Engineer: The starting design is an 84-residue minibinder against an N-acetyltransferase domain-containing protein from Paracoccaceae. How does it sit?

The target sequence, possibly one domain of the protein, is MYLETERLVINNLSLNDLQFLTDLDSDPVVRKFIDGKVKNFDETRQYISENIDSYLQLGFGRYAVRSKEDLNPIGICGFLMENYGVDFGYRFSQSAWGRGIAKEAANSVIKYGCDQLKLKKIVGIVLPDNIASEKILISSGFTFVSMDEVWGKTIKKYEIKN

The starting binder is QSYLDEYDHLFTPELAELIKQGIKLLKKNNLEFEDEADRARYRELLEKQIAEFDELLADPDVSEADKAIYRRFRKRAKEMLASV

Backbone model:
């Protein structure tokens, strides 16, 4: 896949992105809004390998988000199959925060999921304290469904029906 | 999708078609199969995929590197079958 926005290039995550994603997922501030668990190099390699398997078997996965200026990765955004459905999620390096980058990426990737992938329903979950991520889901067209428990944590569940 | 060409050798025409058909049903239904015919067809496609992986894993001409990939594919197909 390939998407281009005002500031971003979005394409397949590959093992060439391993060091970037290791750096991203070793940051406890980044992981705080996911599950609170940092990842090492070997765990990150496993994650990328499973994400490539998802591309091959399911036709979707998480994608690399790159700065258009230098094509260096600054985050990931996309879809994973979870037991509750097709999950939309993202995370970005702290240097990208507060610049509207997550919203720009989310809008483009959600449109791709609906229009190109033809996904009928997409789920987004957020921790109750993650107001910024919740606002991005709402601005991307998600609507609130319920409070649920995932991985032993209370979460807000949002959905898009296409 | 050809952007993952380095993996093309993993897919016989039969296996590729089974996966393609499964992907269509999954996207249409997002694992919430209200249509029982779609659910039954998707389960059948997964069972056929698993059978193809079993044959590939038993084939002495398939490399150990490729077998490792087929084991991951088979595991995912079984997990999806259990959830549907």
């Amino acid at each position: 896949m390939y998407l281009e926005t005002e500031r971003l290039v979005i394409n397949n995550l590959s093992l060439n992105d391993l060091q970037f994603l290791t750096d991203l997922d070793s940051d406890p501030v980044v992981r705080k809004f996911i599950d609170g668990k940092v990842k090492n190099f070997d765990e990150t390699r496993q994650y990328i390998s499973e994400n490539i398997d998802s591309y091959l078997q399911l036709g979707f996965g998480r994608y690399a988000v790159r700065s258009k200026e230098d094509l260096n990765p600054i985050g990931i955004c996309g879809f994973l199959m979870e037991n509750y459905g097709v999950d939309f999620g993202y995370r970005f390096s702290q240097s990208a925060w507060g610049r509207g980058i997550a919203k720009e990426a989310a809008n483009s990737v959600i449109k791709y999921g609906c229009d190109q992938l033809k996904l009928k329903k997409i789920v987004g979950i957020v921790l109750p304290d993650n107001i910024a991520s919740e606002k991005i889901l709402i601005s991307s067209g998600f609507t609130f469904v319920s409070m649920d428990e995932v991985w032993g944590k209370t979460i807000k569940k949002y959905e898009i029906k296409n | 999708q050809s952007y993952l060409d380095e993996y093309d050798h993993l897919f016989t025409p039969e296996l590729a078609e089974l996966i393609k058909q499964g992907i269509k049903l999954l996207k249409k239904n997002n694992l919430e199969f209200e249509d029982e015919a779609d659910r039954a067809r998707y389960r059948e496609l997964l069972e056929k995929q698993i059978a193809e992986f079993d044959e590939l894993l038993a084939d002495p001409d398939v490399s150990e590197a490729d077998k490792a990939i087929y084991r991951r594919f088979r595991k995912r197909a079984k997990e999806m079958l259990a959830s549907v």

Analyst: All the structures and binding outcomes here are computed, and none is measured. Binder helices 1, 2 and 4 gather around the target helix carrying I52, D53, Y55, L56, Q57 and L58. From helix 1 and the following loop, L4, Y7 and F11 cover target L56, while Y3 touches target N12. Helix 4 sets R72 against target D53, with F73 and R76 near target Q57. Helix 2 and the loop after it reach toward target M81, V86 and the stretch from L117 to K121.

Engineer: What does N30->S do to the binder?

Analyst: Predicted affinity falls. N30, in the loop after helix 2, rests against target V86 and K121 and hydrogen-bonds to their backbone. With serine, the binder has no reliable placement. The shorter side chain may be unable to span the gap in this arrangement. The starting design remains the reference, the best so far.

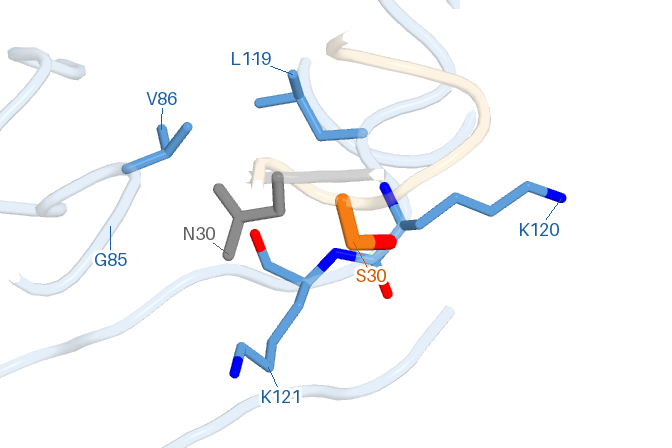
N30->S is overlaid on the earlier pose near target V86 and K121, with the old side chain gray, the new one orange and target residues blue. In every panel, a dashed line is a polar contact in that particular model; a bond that most other predictions lack is treated as absent in the text.

Engineer: How about Y3->F/F73->H?

Analyst: The pair is strongly disfavored by the calculation, and the pose becomes uncertain. Binder Y3 loses its hydroxyl near target N12. F73, which lies against target D53, L56 and Q57, becomes a smaller, more polar ring. That could suit the leucine poorly, but the two mutations can't be separated here.

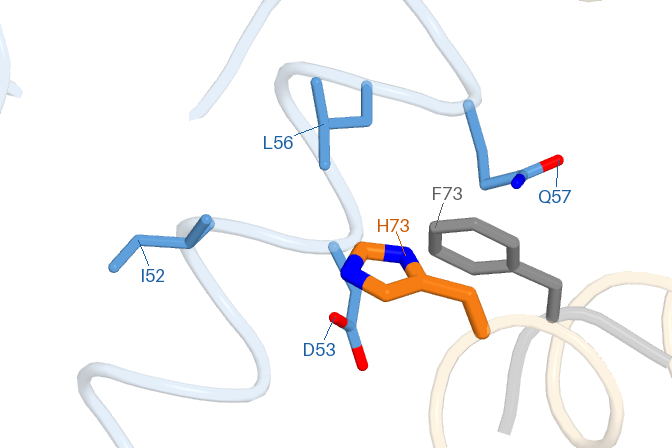
F73->H is shown with target I52, D53, L56 and Q57.

Engineer: And R72->L, in helix 4?

Analyst: It is expected to reduce affinity sharply. Binder R72 lies along target D53 and forms a salt bridge with it. Leucine offers the carboxylate neither charge nor hydrogen bonds, which probably explains why no dependable pose emerges.

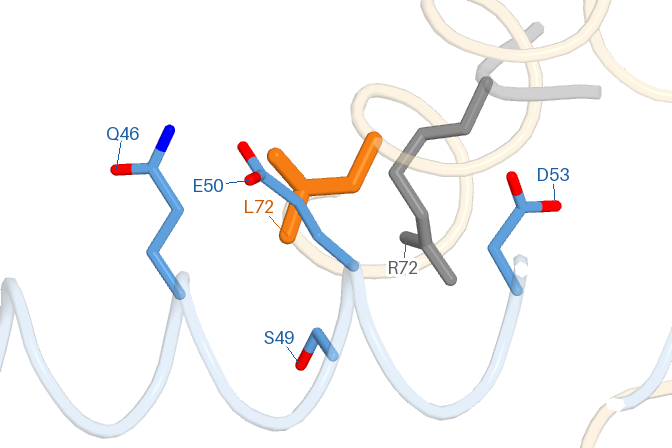
R72->L appears beside target Q46, S49, E50 and D53.

Engineer: What happens with L26->Y, in helix 2?

Analyst: The modelled interaction gets much weaker. Binder L26 touches target M81, in a largely nonpolar patch, and with tyrosine the complex can't be placed with confidence. The ring's bulk or the cost of burying its hydroxyl could be responsible.

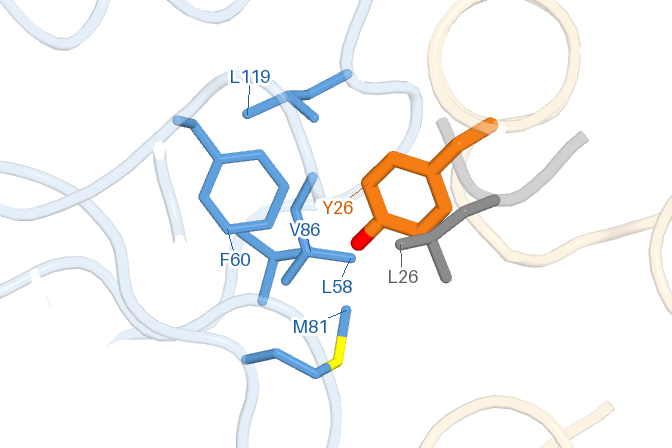
L26->Y is drawn among target L58, F60, M81, V86 and L119.

Engineer: What about L26->F/K27->Q?

Analyst: Predicted affinity rises, and this becomes the reference. Binder F26 keeps target M81 and adds F60 and V86. Q27 stays against target L117 and hydrogen-bonds to its backbone, where K27 had a backbone-to-backbone bond with target K120. Binder N30 and E32 lose some contact with target K121. Neither mutation can claim the gain alone, but a ring evidently fits here, suggesting that tyrosine's trouble is its hydroxyl.

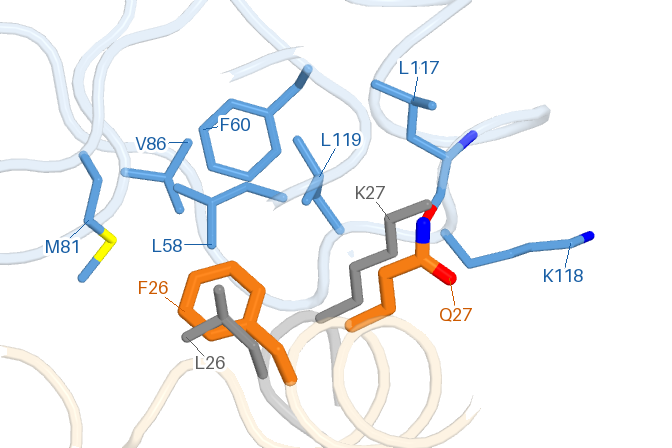
L26->F/K27->Q is shown with target F60, M81, V86 and L117.

Engineer: With those in place, how does F73->L fare?

Analyst: It is favored by the calculation and carried forward. Binder L73 still meets target D53 and L56, though in this model it gives up phenylalanine's side-chain contact and backbone hydrogen bond with target Q57. Binder I19 also leaves that glutamine, while R76 gains a hydrogen bond to it. A smaller nonpolar residue may let the helices settle together more comfortably.

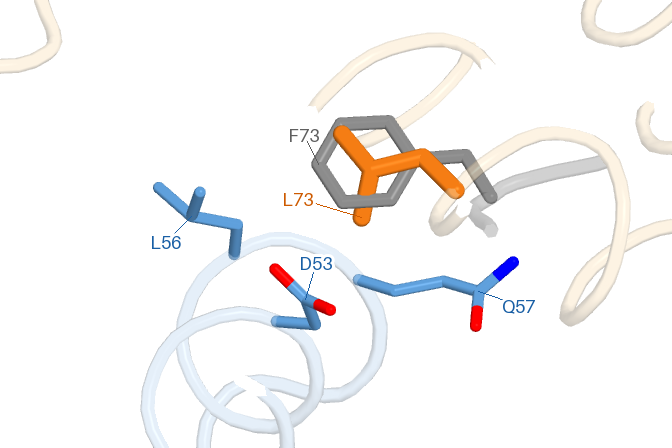
F73->L sits beside target D53, L56 and Q57.

Engineer: And R76->N, a turn along that helix?

Analyst: This is predicted to be helpful, so the reference takes it on. Binder R76 lies against target D53 and S54 and hydrogen-bonds to Q57. Asparagine keeps that bond with a much shorter side chain. Helix 2 adjusts too: binder I23 reaches target G59, and Q27 touches target L119 and moves its hydrogen bond from the backbone of target L117 to that of L58. Shedding bulk plausibly allows a closer fit.

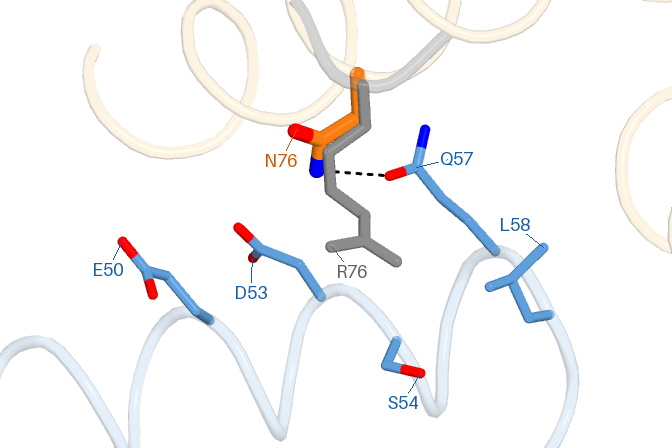
R76->N is drawn with target D53, S54, Q57 and L58.

Engineer: What does R72->I do on this background?

Analyst: Predicted affinity drops steeply, and the binder's position is no longer well defined. As with leucine, the salt bridge to target D53 is impossible. Two nonpolar replacements on different backgrounds point to a need for that charge pairing.

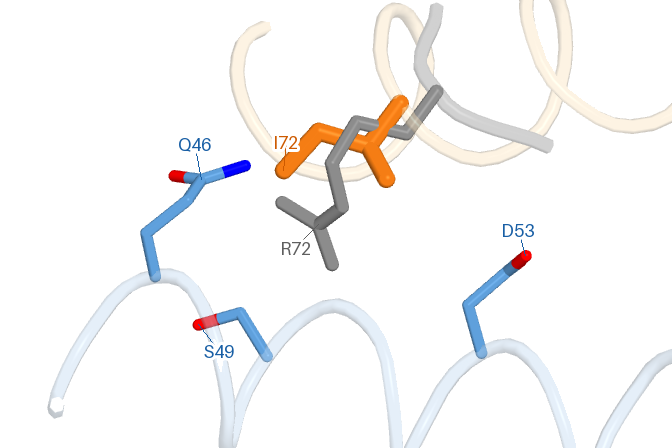
R72->I appears with target Q46, S49 and D53.

Engineer: How does Y3->F/K28->S compare?

Analyst: The modelled interaction gets weaker. In the reference, binder Y3 touches target N12, S14, I52 and Y55. Phenylalanine gives up S14 and picks up target L56, which binder L73 also gains. K28, in helix 2, only grazes target K120, and serine is similarly peripheral near K118 and K120. The missing hydroxyl may matter beside a polar loop, but the contacts don't settle which mutation is costly.

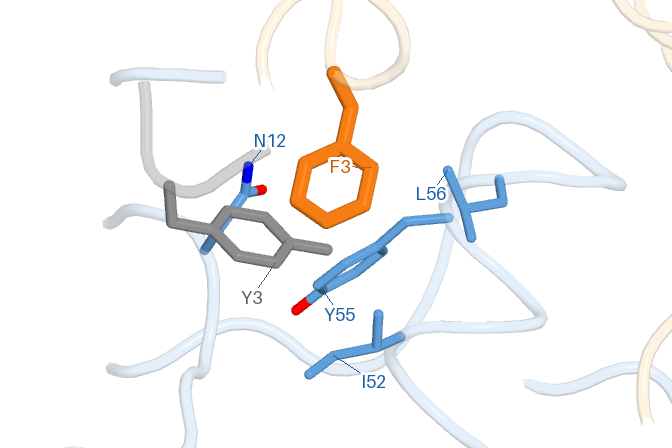
Y3->F is shown near target N12, I52, Y55 and L56, with the old binder overlaid on the new pose.

Engineer: What about L73->N?

Analyst: It is predicted to be very harmful. In the reference, binder L73 rests on target D53 and Q57, and its backbone hydrogen-bonds to Q57. Asparagine is similar in size, yet leaves no convincing pose. The position seems to need nonpolar surface, even though those neighbors have polar tips.

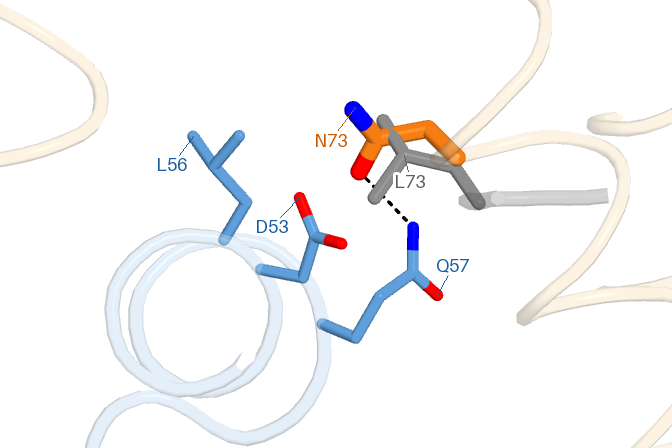
L73->N is drawn beside target D53, L56 and Q57.

Engineer: And Y3->N?

Analyst: That is predicted to be harmless, with no clear gain, so the reference keeps tyrosine. Binder N3 merely brushes target N12, losing the ring's contacts with S14, I52 and Y55, while binder L4 comes against target Y55. That may compensate, and the ring appears dispensable.

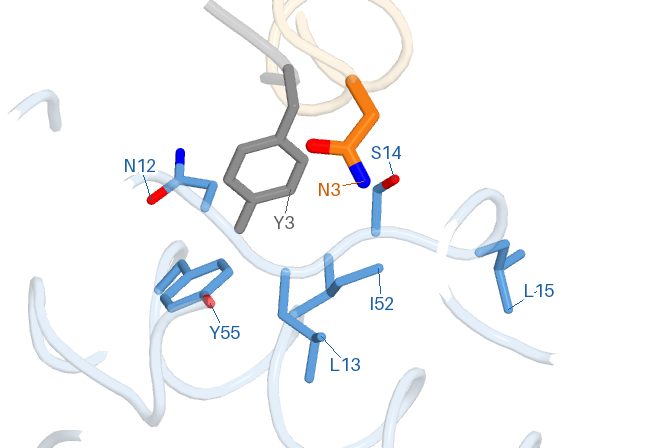
Y3->N is shown with target N12, S14, I52 and Y55.

Engineer: What comes of Q27->E/L73->M?

Analyst: The calculation disfavors it heavily and finds no trustworthy arrangement. Binder Q27 touches target L119 and hydrogen-bonds to the backbone of L58. Glutamate can't donate such a bond and would put a charge near those leucines. Methionine is longer and more flexible than L73 beside target D53 and Q57. Either change could be responsible.

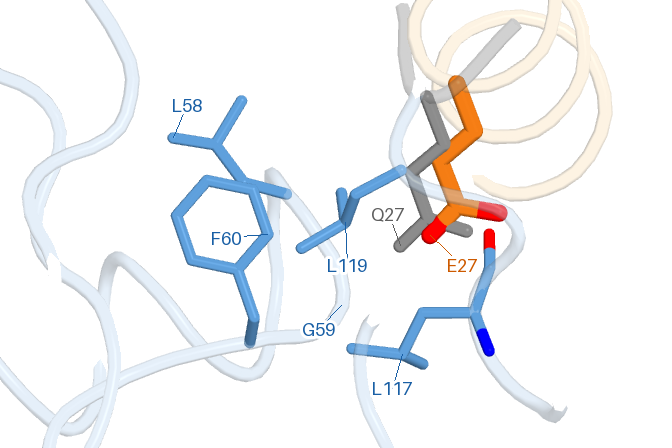
Q27->E is overlaid on the earlier pose among target L58, G59, F60, L117 and L119.

Engineer: How does L73->I do?

Analyst: Predicted affinity falls, although the local contacts look intact. Binder I73 keeps those of leucine and adds target L56. Binder I19 regains target Q57, and Q27 bonds to the backbone of target L117. However, binder Y3, I23 and F26 lose target I52, G59 and L58, respectively. Branching close to the backbone may nudge the whole binder out of its preferred seat.

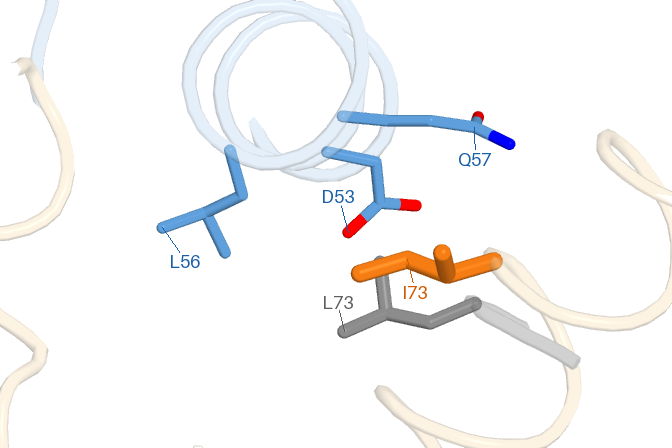
L73->I appears with target D53, L56 and Q57.

Engineer: And the combination L31->I/L73->I?

Analyst: It too is expected to reduce affinity relative to the reference. Binder L31, in the loop after helix 2, lies against target M81, whereas I31 only skims target G85. I73 retains target Q57 but loses D53. Binder Q27 gains target F60, and Y7 loses target I52. Since L73->I is disfavored alone, the cost of L31->I is unclear.

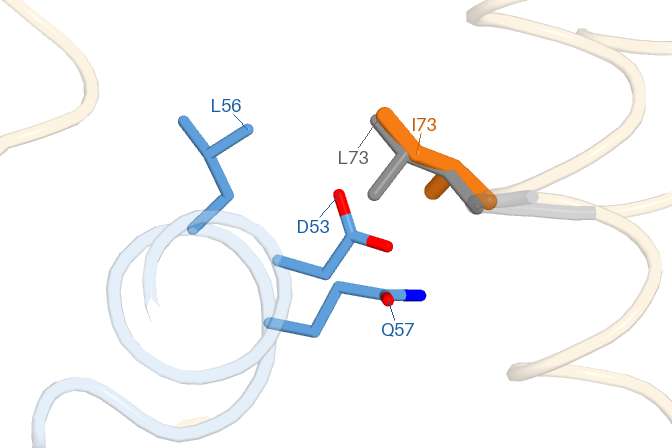
L73->I is drawn beside target D53, L56 and Q57.

Engineer: What does N30->S/Y70->Q give?

Analyst: The modelled interaction gets stronger, making this the reference. By now binder N30 has only a glancing contact with target V86 and K121, as does S30. Position 70, in helix 4, has no consistent target contact with either residue, so the contacts don't explain the gain. Serine may be tolerated now because N30 no longer makes its original hydrogen bonds, but neither mutation can be credited separately.

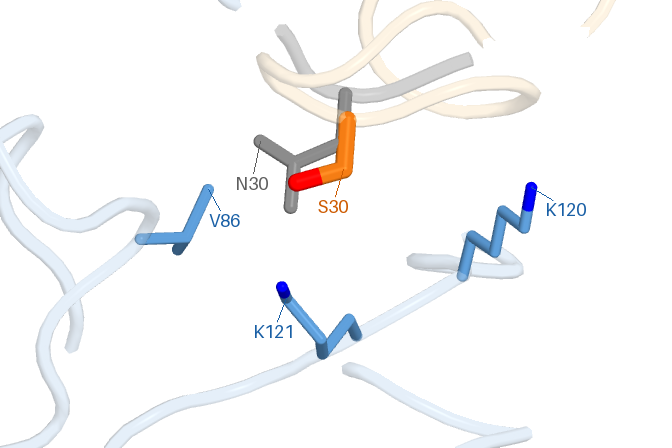
N30->S is shown near target V86, K120 and K121.

Engineer: Which design is best overall?

Analyst: That one, carrying L26->F/K27->Q/N30->S/Y70->Q/F73->L/R76->N. The calculation favors it over the start by a wide margin, and its interface is confidently predicted.

Its sequence is QSYLDEYDHLFTPELAELIKQGIKLFQKNSLEFEDEADRARYRELLEKQIAEFDELLADPDVSEADKAIQRRLRKNAKEMLASV

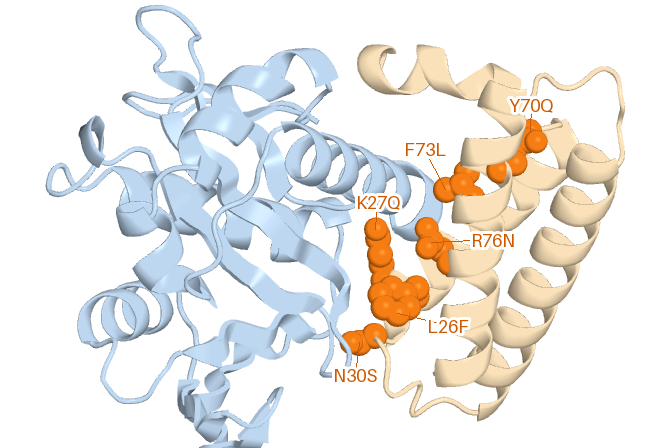
The final complex shows the target in pale blue and the binder in pale orange, with side chains that differ from the start as orange spheres.

Engineer: So what does this target want from a binder?

Analyst: The predictions favor arginine at binder position 72 to pair with target D53, leucine at 73 against D53 and Q57, and a compact amide at 76 that hydrogen-bonds to both. On helix 2, they favor phenylalanine at 26 over target L58, F60, M81 and V86, together with glutamine at 27 bonding to the target backbone.

Around that core, binder Y7 and F11 cover target L56, I23 meets target Q57 to G59, and L31 and M80 flank target M81. Binder E32 and E34 form salt bridges with target K121 and K120. Position 3 can give up its ring for asparagine, and serine at 30 depends on context.

The predictions argue against leucine or isoleucine at 72, tyrosine at 26, and asparagine or isoleucine at 73. Histidine or methionine at 73 and glutamate at 27 are also suspect, though each appears only alongside another mutation.